Substitutions in a nanobody against ribosomal protein L29

How should a small binding protein meet a surface where charged side chains, which are costly to take out of water, lie among aromatic and aliphatic ones? That is the problem posed by this largely helical site on 50S ribosomal protein L29. Every structure and binding outcome here comes from computational prediction, and none has been measured.

Target sequence: MQSPYEERAGELLKEKKKELRSLKKEILTEKGFFGKRRLEKKIKEATEDIEYLKNDIYRYRRGVAWNKQMELKRITK

Starting nanobody (VHH): QLQLVESGGGLVQAGGSMRLSCAASRNVRLSTAGWHRQAPGKQRELVAKILVELPSYADSVKGRFTISRDNTKNTVYLQMNSLKVEDTAVYYCAAEDASTGDGYWGQGTQVTVSS

Residues are numbered sequentially along each chain, without an antibody numbering scheme. Each round makes a substitution in the parent, the best design up to that point. CDR1, CDR2 and CDR3 are the nanobody's variable loops.

1. Does Y104L, in CDR3, hurt or help binding to the target? Prediction: Neither. The binder's Tyr104 only grazes target Met70 and Lys77, and leucine keeps a marginal contact with Met70. The ring and its hydroxyl seem to contribute little in this pose. The starting design remains the parent.

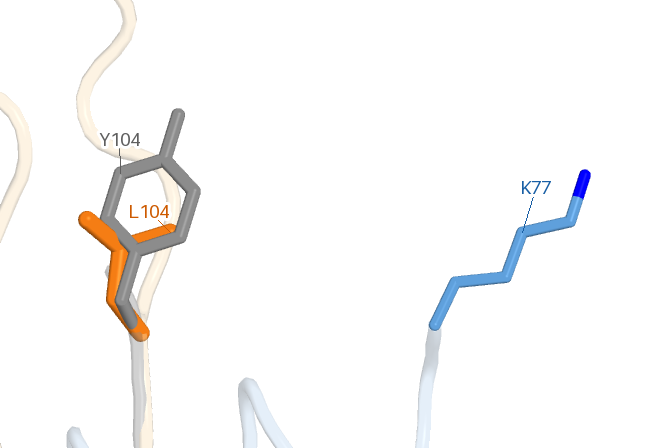
Y104L beside target Lys77, with the old side chain in gray, the new one in orange and the target in blue. Only one of the repeated predictions is pictured each time, with dashes for its possible hydrogen bonds; the text follows the consensus of the predictions, so the two can differ.

2. Would R29Y, in CDR1, compromise the binder's hold on the target? Prediction: Yes, it likely would. The binder's Arg29 lies against target Glu45 and forms salt bridges with Glu45, Glu48 and Asp49. Tyrosine can donate a hydrogen bond but brings no positive charge to this acidic patch, which probably explains the loss. The variant has no reliably modelled placement, and arginine stays.

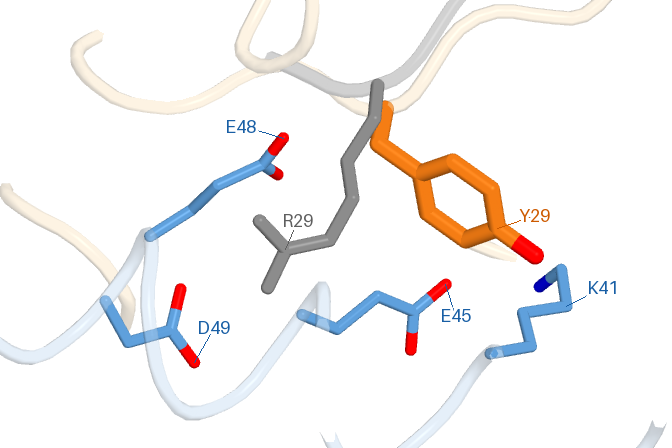
R29Y laid onto the parent's pose, with target Lys41, Glu45, Glu48 and Asp49.

3. Does S31Y, in CDR1, make the nanobody a weaker binder? Prediction: Yes, weaker. The binder's small Ser31 rests against the ring of target Tyr52. A much larger side chain may not fit in that space, although the variant's pose is too uncertain to confirm crowding. Serine is retained.

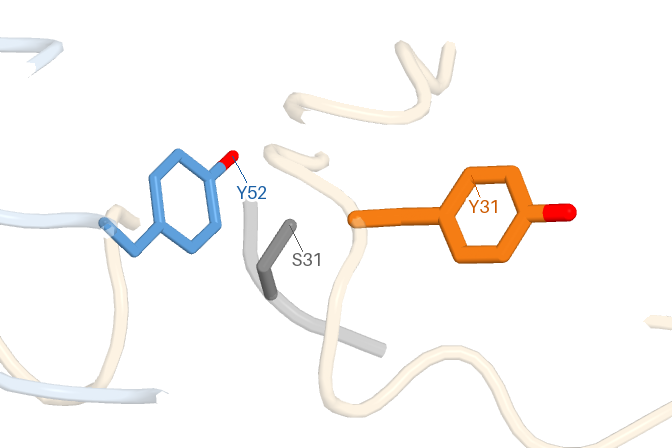
S31Y next to target Tyr52.

4. What is the net effect on binding of T32V, in CDR1? Prediction: Essentially none. Threonine and valine both sit against target Trp66. They have nearly the same branched shape, with a methyl in valine where threonine has a hydroxyl, so the hydroxyl appears dispensable here. The parent is unchanged.

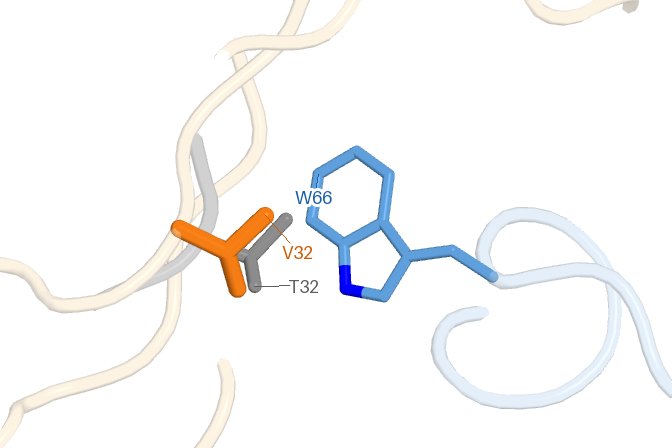
T32V next to target Trp66.

5. Does binding get worse or better with V52R, in CDR2? Prediction: Worse, most likely. The binder's Val52 nestles against target Leu12 and Asp49. The nearby acid might look like a partner for arginine, but no dependable pose emerges. A long, charged side chain plausibly fits poorly where a compact nonpolar one covers the leucine. Valine stays.

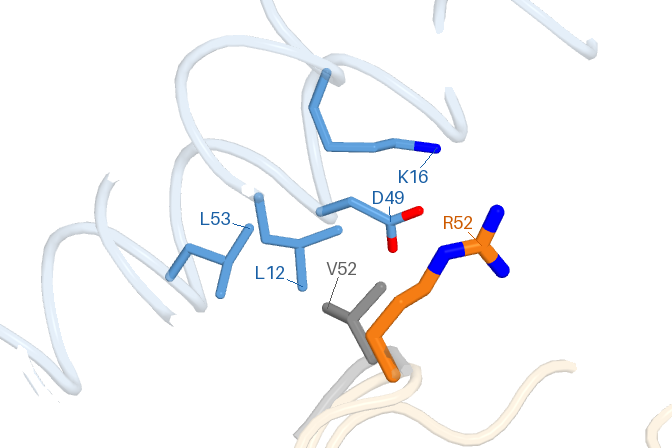
V52R among target Leu12, Lys16, Asp49 and Leu53.

6. Is the R29L version a better binder than the parent? Prediction: No, a poorer one. Leucine can mimic the hydrocarbon portion of the binder's Arg29 but cannot form its salt bridges to target Glu45, Glu48 and Asp49. The modelled complex becomes uncertain, as it does with tyrosine, suggesting that packing alone does not satisfy this patch. The substitution is dropped.

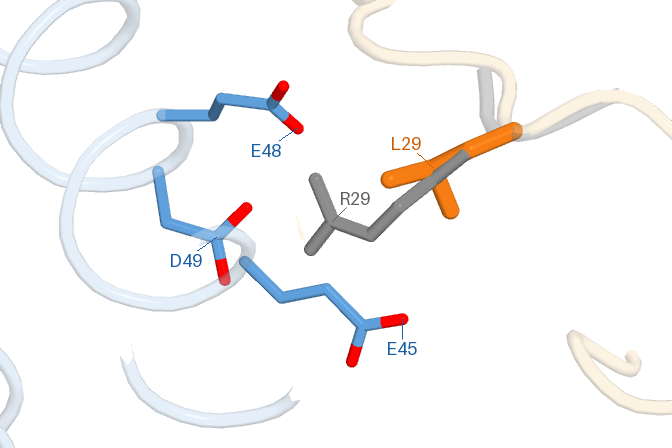
R29L laid onto the parent's pose, with target Glu45, Glu48 and Asp49.

7. Does T32F, in CDR1, hurt or help binding? Prediction: It helps. Where the binder's Thr32 touches target Trp66, phenylalanine lies against target Tyr52 and Met70, and the nanobody shifts. New hydrogen bonds join binder Ser31 to target Asp49, binder Lys49 to target Gln69, and binder Ser56 to target Trp66. Binder His36 leaves target Trp66 and Asn67, while binder Arg44 moves away from the like charge of target Arg74. Since valine makes no difference, the benefit probably comes from the ring's greater reach and the accompanying rearrangement. T32F is carried forward.

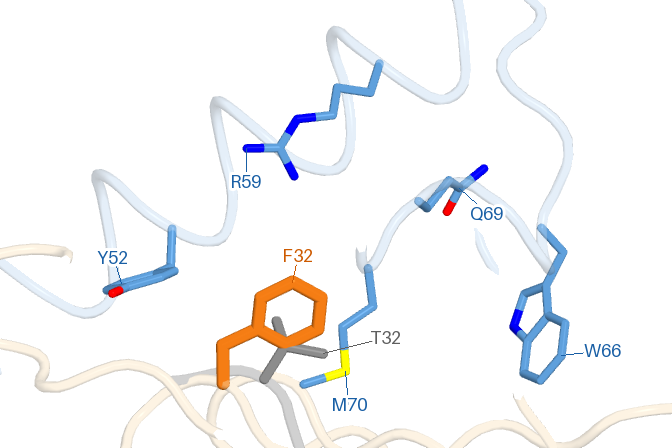
T32F with target Tyr52, Arg59, Trp66, Gln69 and Met70.

8. Would R29H loosen the binder's hold on the target? Prediction: Yes, probably by a large margin. In this parent, Arg29 rests on target Glu45 and pairs with Glu48 and Asp49. Histidine is shorter and mostly uncharged at neutral pH, so it presumably lacks both the reach and the charge. The variant cannot be placed with confidence and is set aside.

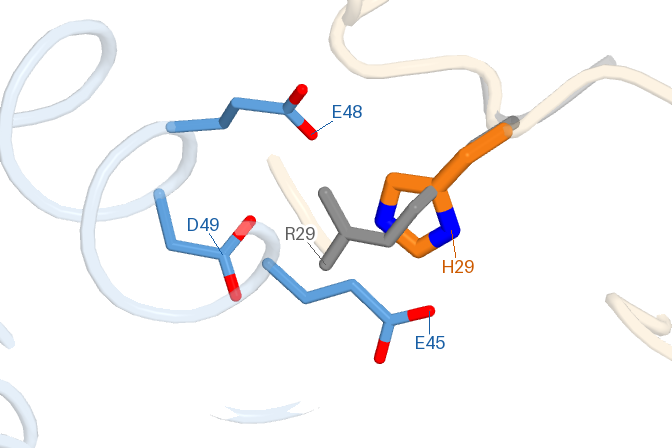
R29H laid onto the parent's pose, with target Glu45, Glu48 and Asp49.

9. Does A98S, in CDR3, make the nanobody a weaker binder? Prediction: No, a much stronger one. Alanine and serine alike only brush target Glu48 and Tyr52, so the local contacts do not explain the gain. Elsewhere, binder Arg29 recovers its salt bridge to target Glu45, binder Lys49 approaches the like charge of target Arg59, and binder Gly103 loses a backbone hydrogen bond with target Arg74. The added hydroxyl may act indirectly, through the loop's conformation. A98S joins T32F in the parent.

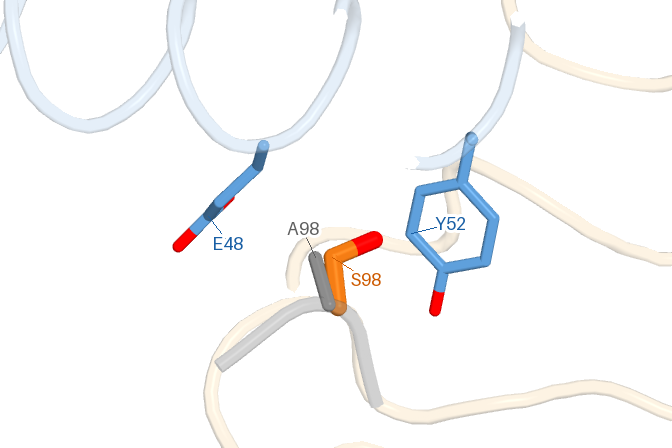
A98S beside target Glu48 and Tyr52.

10. What is the net effect of R29Y when it is made in this parent? Prediction: A large net loss in binding. The binder's Arg29 again bridges to target Glu45, Glu48 and Asp49, and tyrosine again leaves the pose unresolved. The substitutions adopted since round 2 apparently do not relieve the need for positive charge here. Arginine is kept.

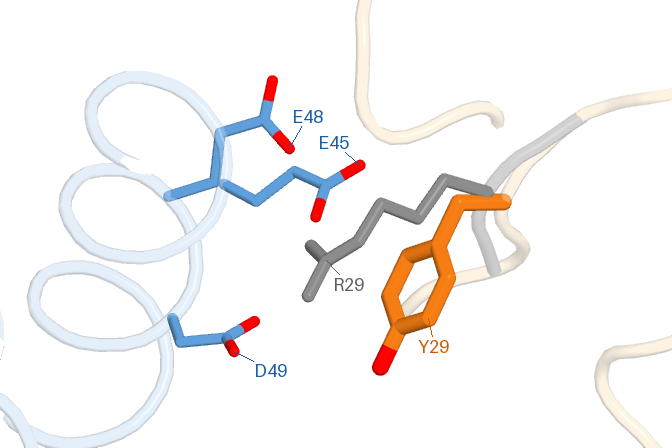
R29Y laid onto the current parent's pose, with target Glu45, Glu48 and Asp49.

11. Does binding get worse or better with T100Q, in CDR3? Prediction: Worse, most likely. Neither side chain makes a lasting contact with the target, yet the pose changes. Binder Phe32 trades target Met70 for target Asp56 and Trp66, binder Leu46 also loses Met70, and binder Glu96 gains a backbone hydrogen bond with target Tyr52. The contacts offer no direct cause, though the branched threonine may help shape the loop. It is retained.

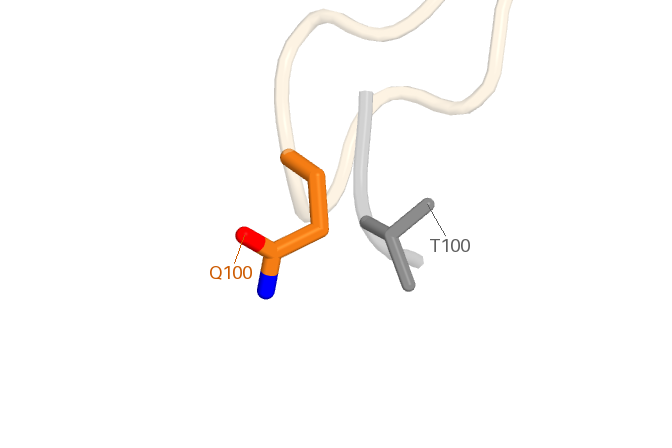
T100Q with the parent laid onto the new pose and no target residue near enough to draw.

12. Is the version with L51K, in CDR2, a better binder than the parent? Prediction: No, a far poorer one. The binder's Leu51 fits against target Tyr52, Leu53 and Asp56. Lysine could in principle pair with that aspartate, but no trustworthy pose results. Burying a charge beside the tyrosine and leucine probably costs more than any pairing returns. Leucine stays.

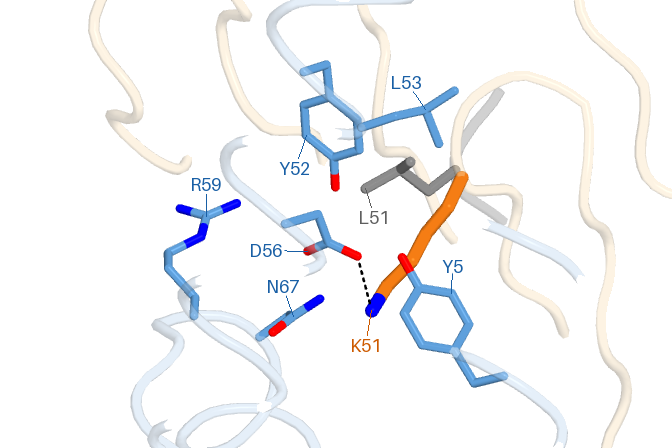
L51K among target Tyr5, Tyr52, Leu53, Asp56, Arg59 and Asn67.

13. Does L54M, in CDR2, hurt or help binding? Prediction: It hurts greatly. The binder's Leu54 covers a helical face formed by target Tyr5, Arg8, Ala9 and Leu12. Methionine is also nonpolar, but it is unbranched and more flexible. Shape may therefore matter as much as hydrophobicity, though the variant's uncertain placement leaves the cause open. The parent stands.

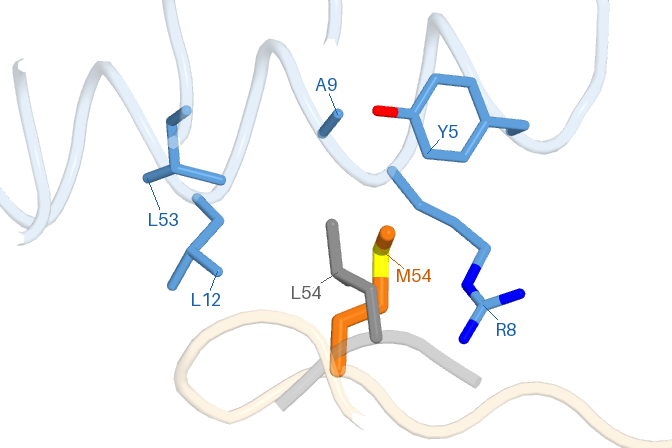
L54M with target Tyr5, Arg8, Ala9, Leu12 and Leu53.

14. Would E53A, in CDR2, compromise the binder's hold? Prediction: Yes, likely severely. The binder's Glu53 leans on target Leu12, which alanine scarcely reaches. Even a charged residue can supply packing through its methylene groups. The change in contact is modest for so large a loss, so removing the negative charge may also matter. Glutamate is kept.

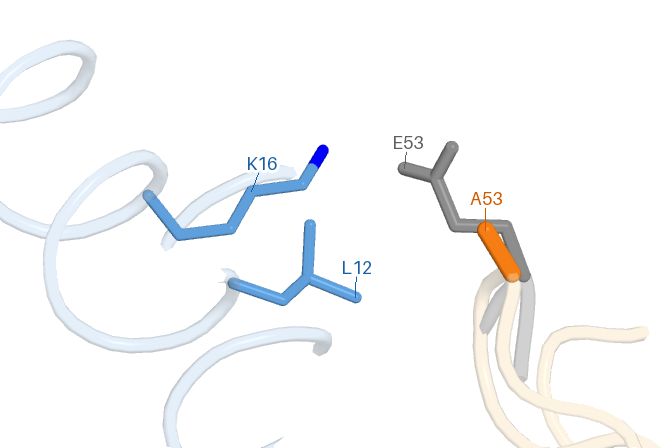
E53A beside target Leu12 and Lys16.

15. Does S56D, in CDR2, make the nanobody a weaker binder? Prediction: No, a stronger one. Aspartate preserves serine's packing against target Tyr5 and Trp66 and adds a hydrogen bond to target Tyr60. Binder Lys49 also gains hydrogen bonds to both tyrosines and settles against Tyr60. A carboxylate is a good acceptor for a tyrosine hydroxyl, and it may help orient the lysine too. S56D is carried forward with T32F and A98S.

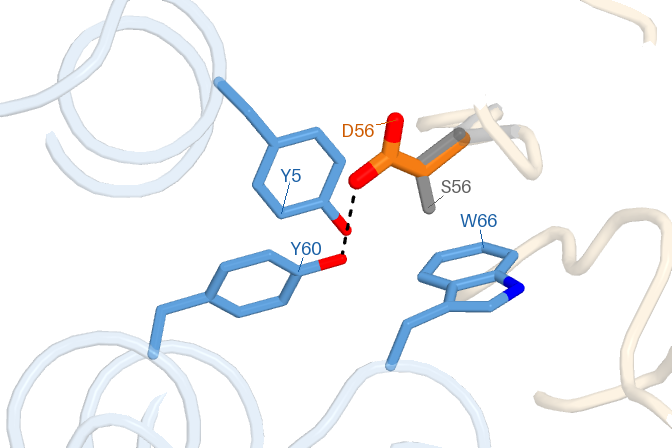
S56D with target Tyr5, Tyr60 and Trp66.

16. What is the net effect on binding of F32R, in CDR1? Prediction: A net loss. Arginine keeps the ring's contacts with target Tyr52 and Met70 and adds hydrogen bonds to the backbone of target Gln69 and Glu71, but it sits close to target Arg59. The hydrogen bonds from binder Ser31 to target Asp49 and from binder Lys49 to target Tyr60 disappear, and binder Val52 leaves target Leu12. Charge repulsion and these losses probably outweigh the new bonds. Phenylalanine stays.

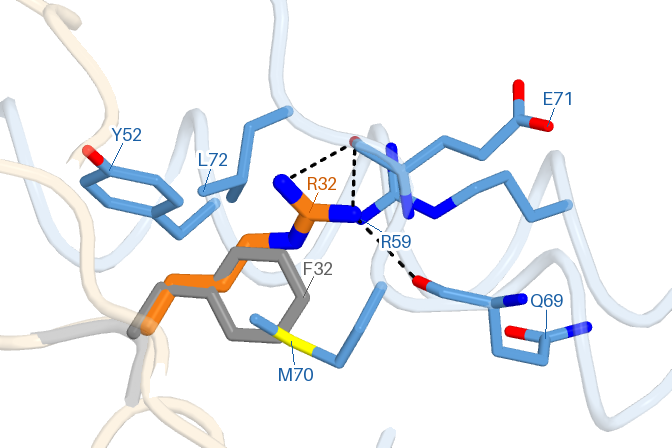
F32R among target Tyr52, Arg59, Gln69, Met70, Glu71 and Leu72.

17. Does binding get worse or better with S99P, in CDR3? Prediction: Much worse, most likely. The binder's Ser99 only skims target Lys44 and Glu48, whereas proline meets target Glu51 and Tyr52 and makes a backbone hydrogen bond with Asn55. The nanobody moves, however, and despite some new packing, binder Ser31 loses its hydrogen bond to target Asp49, binder Phe32 leaves target Met70, and binder Leu46 loses a backbone hydrogen bond with target Trp66. Proline's rigid ring may force a less suitable loop shape. Serine is retained.

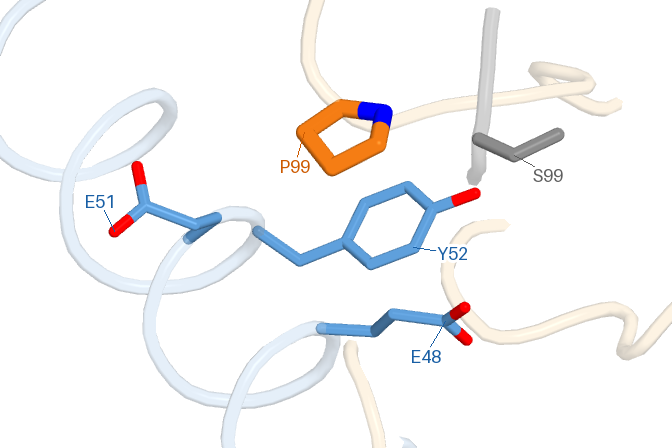
S99P with the parent laid onto the new pose, beside target Glu48, Glu51 and Tyr52.

18. Is the version with Y57A, in CDR2, a better binder than the parent? Prediction: No, they are on par. Both side chains make only glancing contact with target Trp66, so the ring seems to add little. In CDR3, binder Asp102 exchanges target Ile75 for packing and a salt bridge with Arg74, and binder Tyr104 moves from target Ile75 to Thr76, with no evident net benefit. Y57A is not adopted.

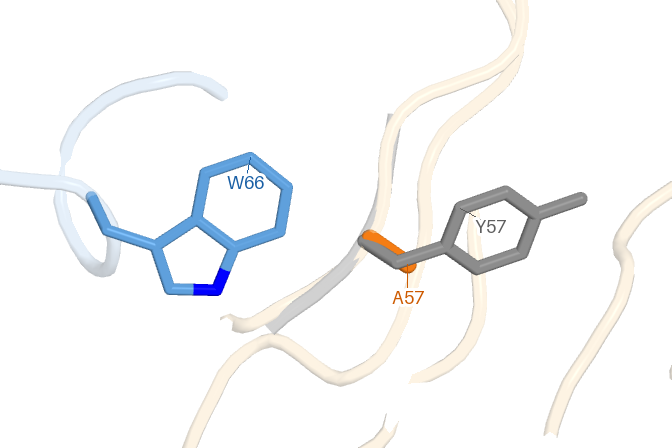
Y57A next to target Trp66.

The best design overall is the one from round 15, carrying T32F, A98S and S56D. It is predicted to bind far better than the starting nanobody, and its interface is modelled with confidence.

Final sequence: QLQLVESGGGLVQAGGSMRLSCAASRNVRLSFAGWHRQAPGKQRELVAKILVELPDYADSVKGRFTISRDNTKNTVYLQMNSLKVEDTAVYYCAAEDSSTGDGYWGQGTQVTVSS

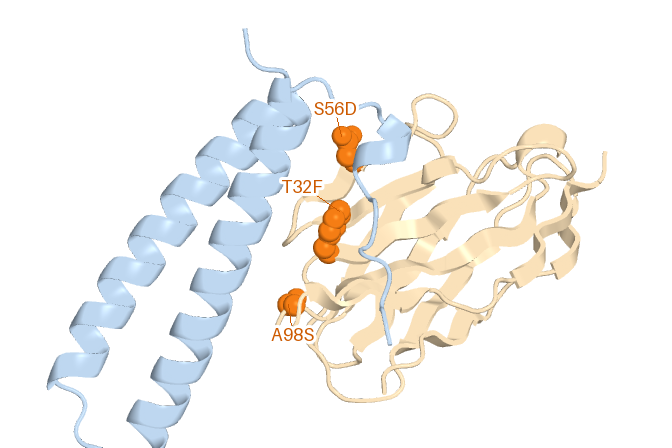
The whole final complex, with the target in pale blue, the binder in pale orange and the side chains changed by T32F, A98S and S56D as orange spheres.

What does this target want from a binder? In CDR1, the predictions favor arginine at position 29, facing target Glu45, Glu48 and Asp49. They also favor a small polar residue at 31 and phenylalanine at 32, against target Tyr52 and Met70. In CDR2, they prefer the branched, nonpolar Leu51, Val52 and Leu54 on the helical surface around target Leu12 and Leu53, with binder Glu53 alongside. Binder Lys49 pairs with target Asp56 and, together with the binder's own Asp56, hydrogen bonds to target Tyr60. In CDR3, Ser98, Ser99 and Thr100 are preferred to the alternatives tried despite little direct contact, while binder positions 57 and 104 each tolerate a smaller side chain.

The predictions argue against removing the charge at binder position 29, placing positive charge at 32, 51 or 52, adding bulk at 31, or trimming 53 to alanine. They also disfavor methionine at 54, proline at 99 and glutamine at 100. New local contacts appear to help only when they do not cost more across the rest of the interface.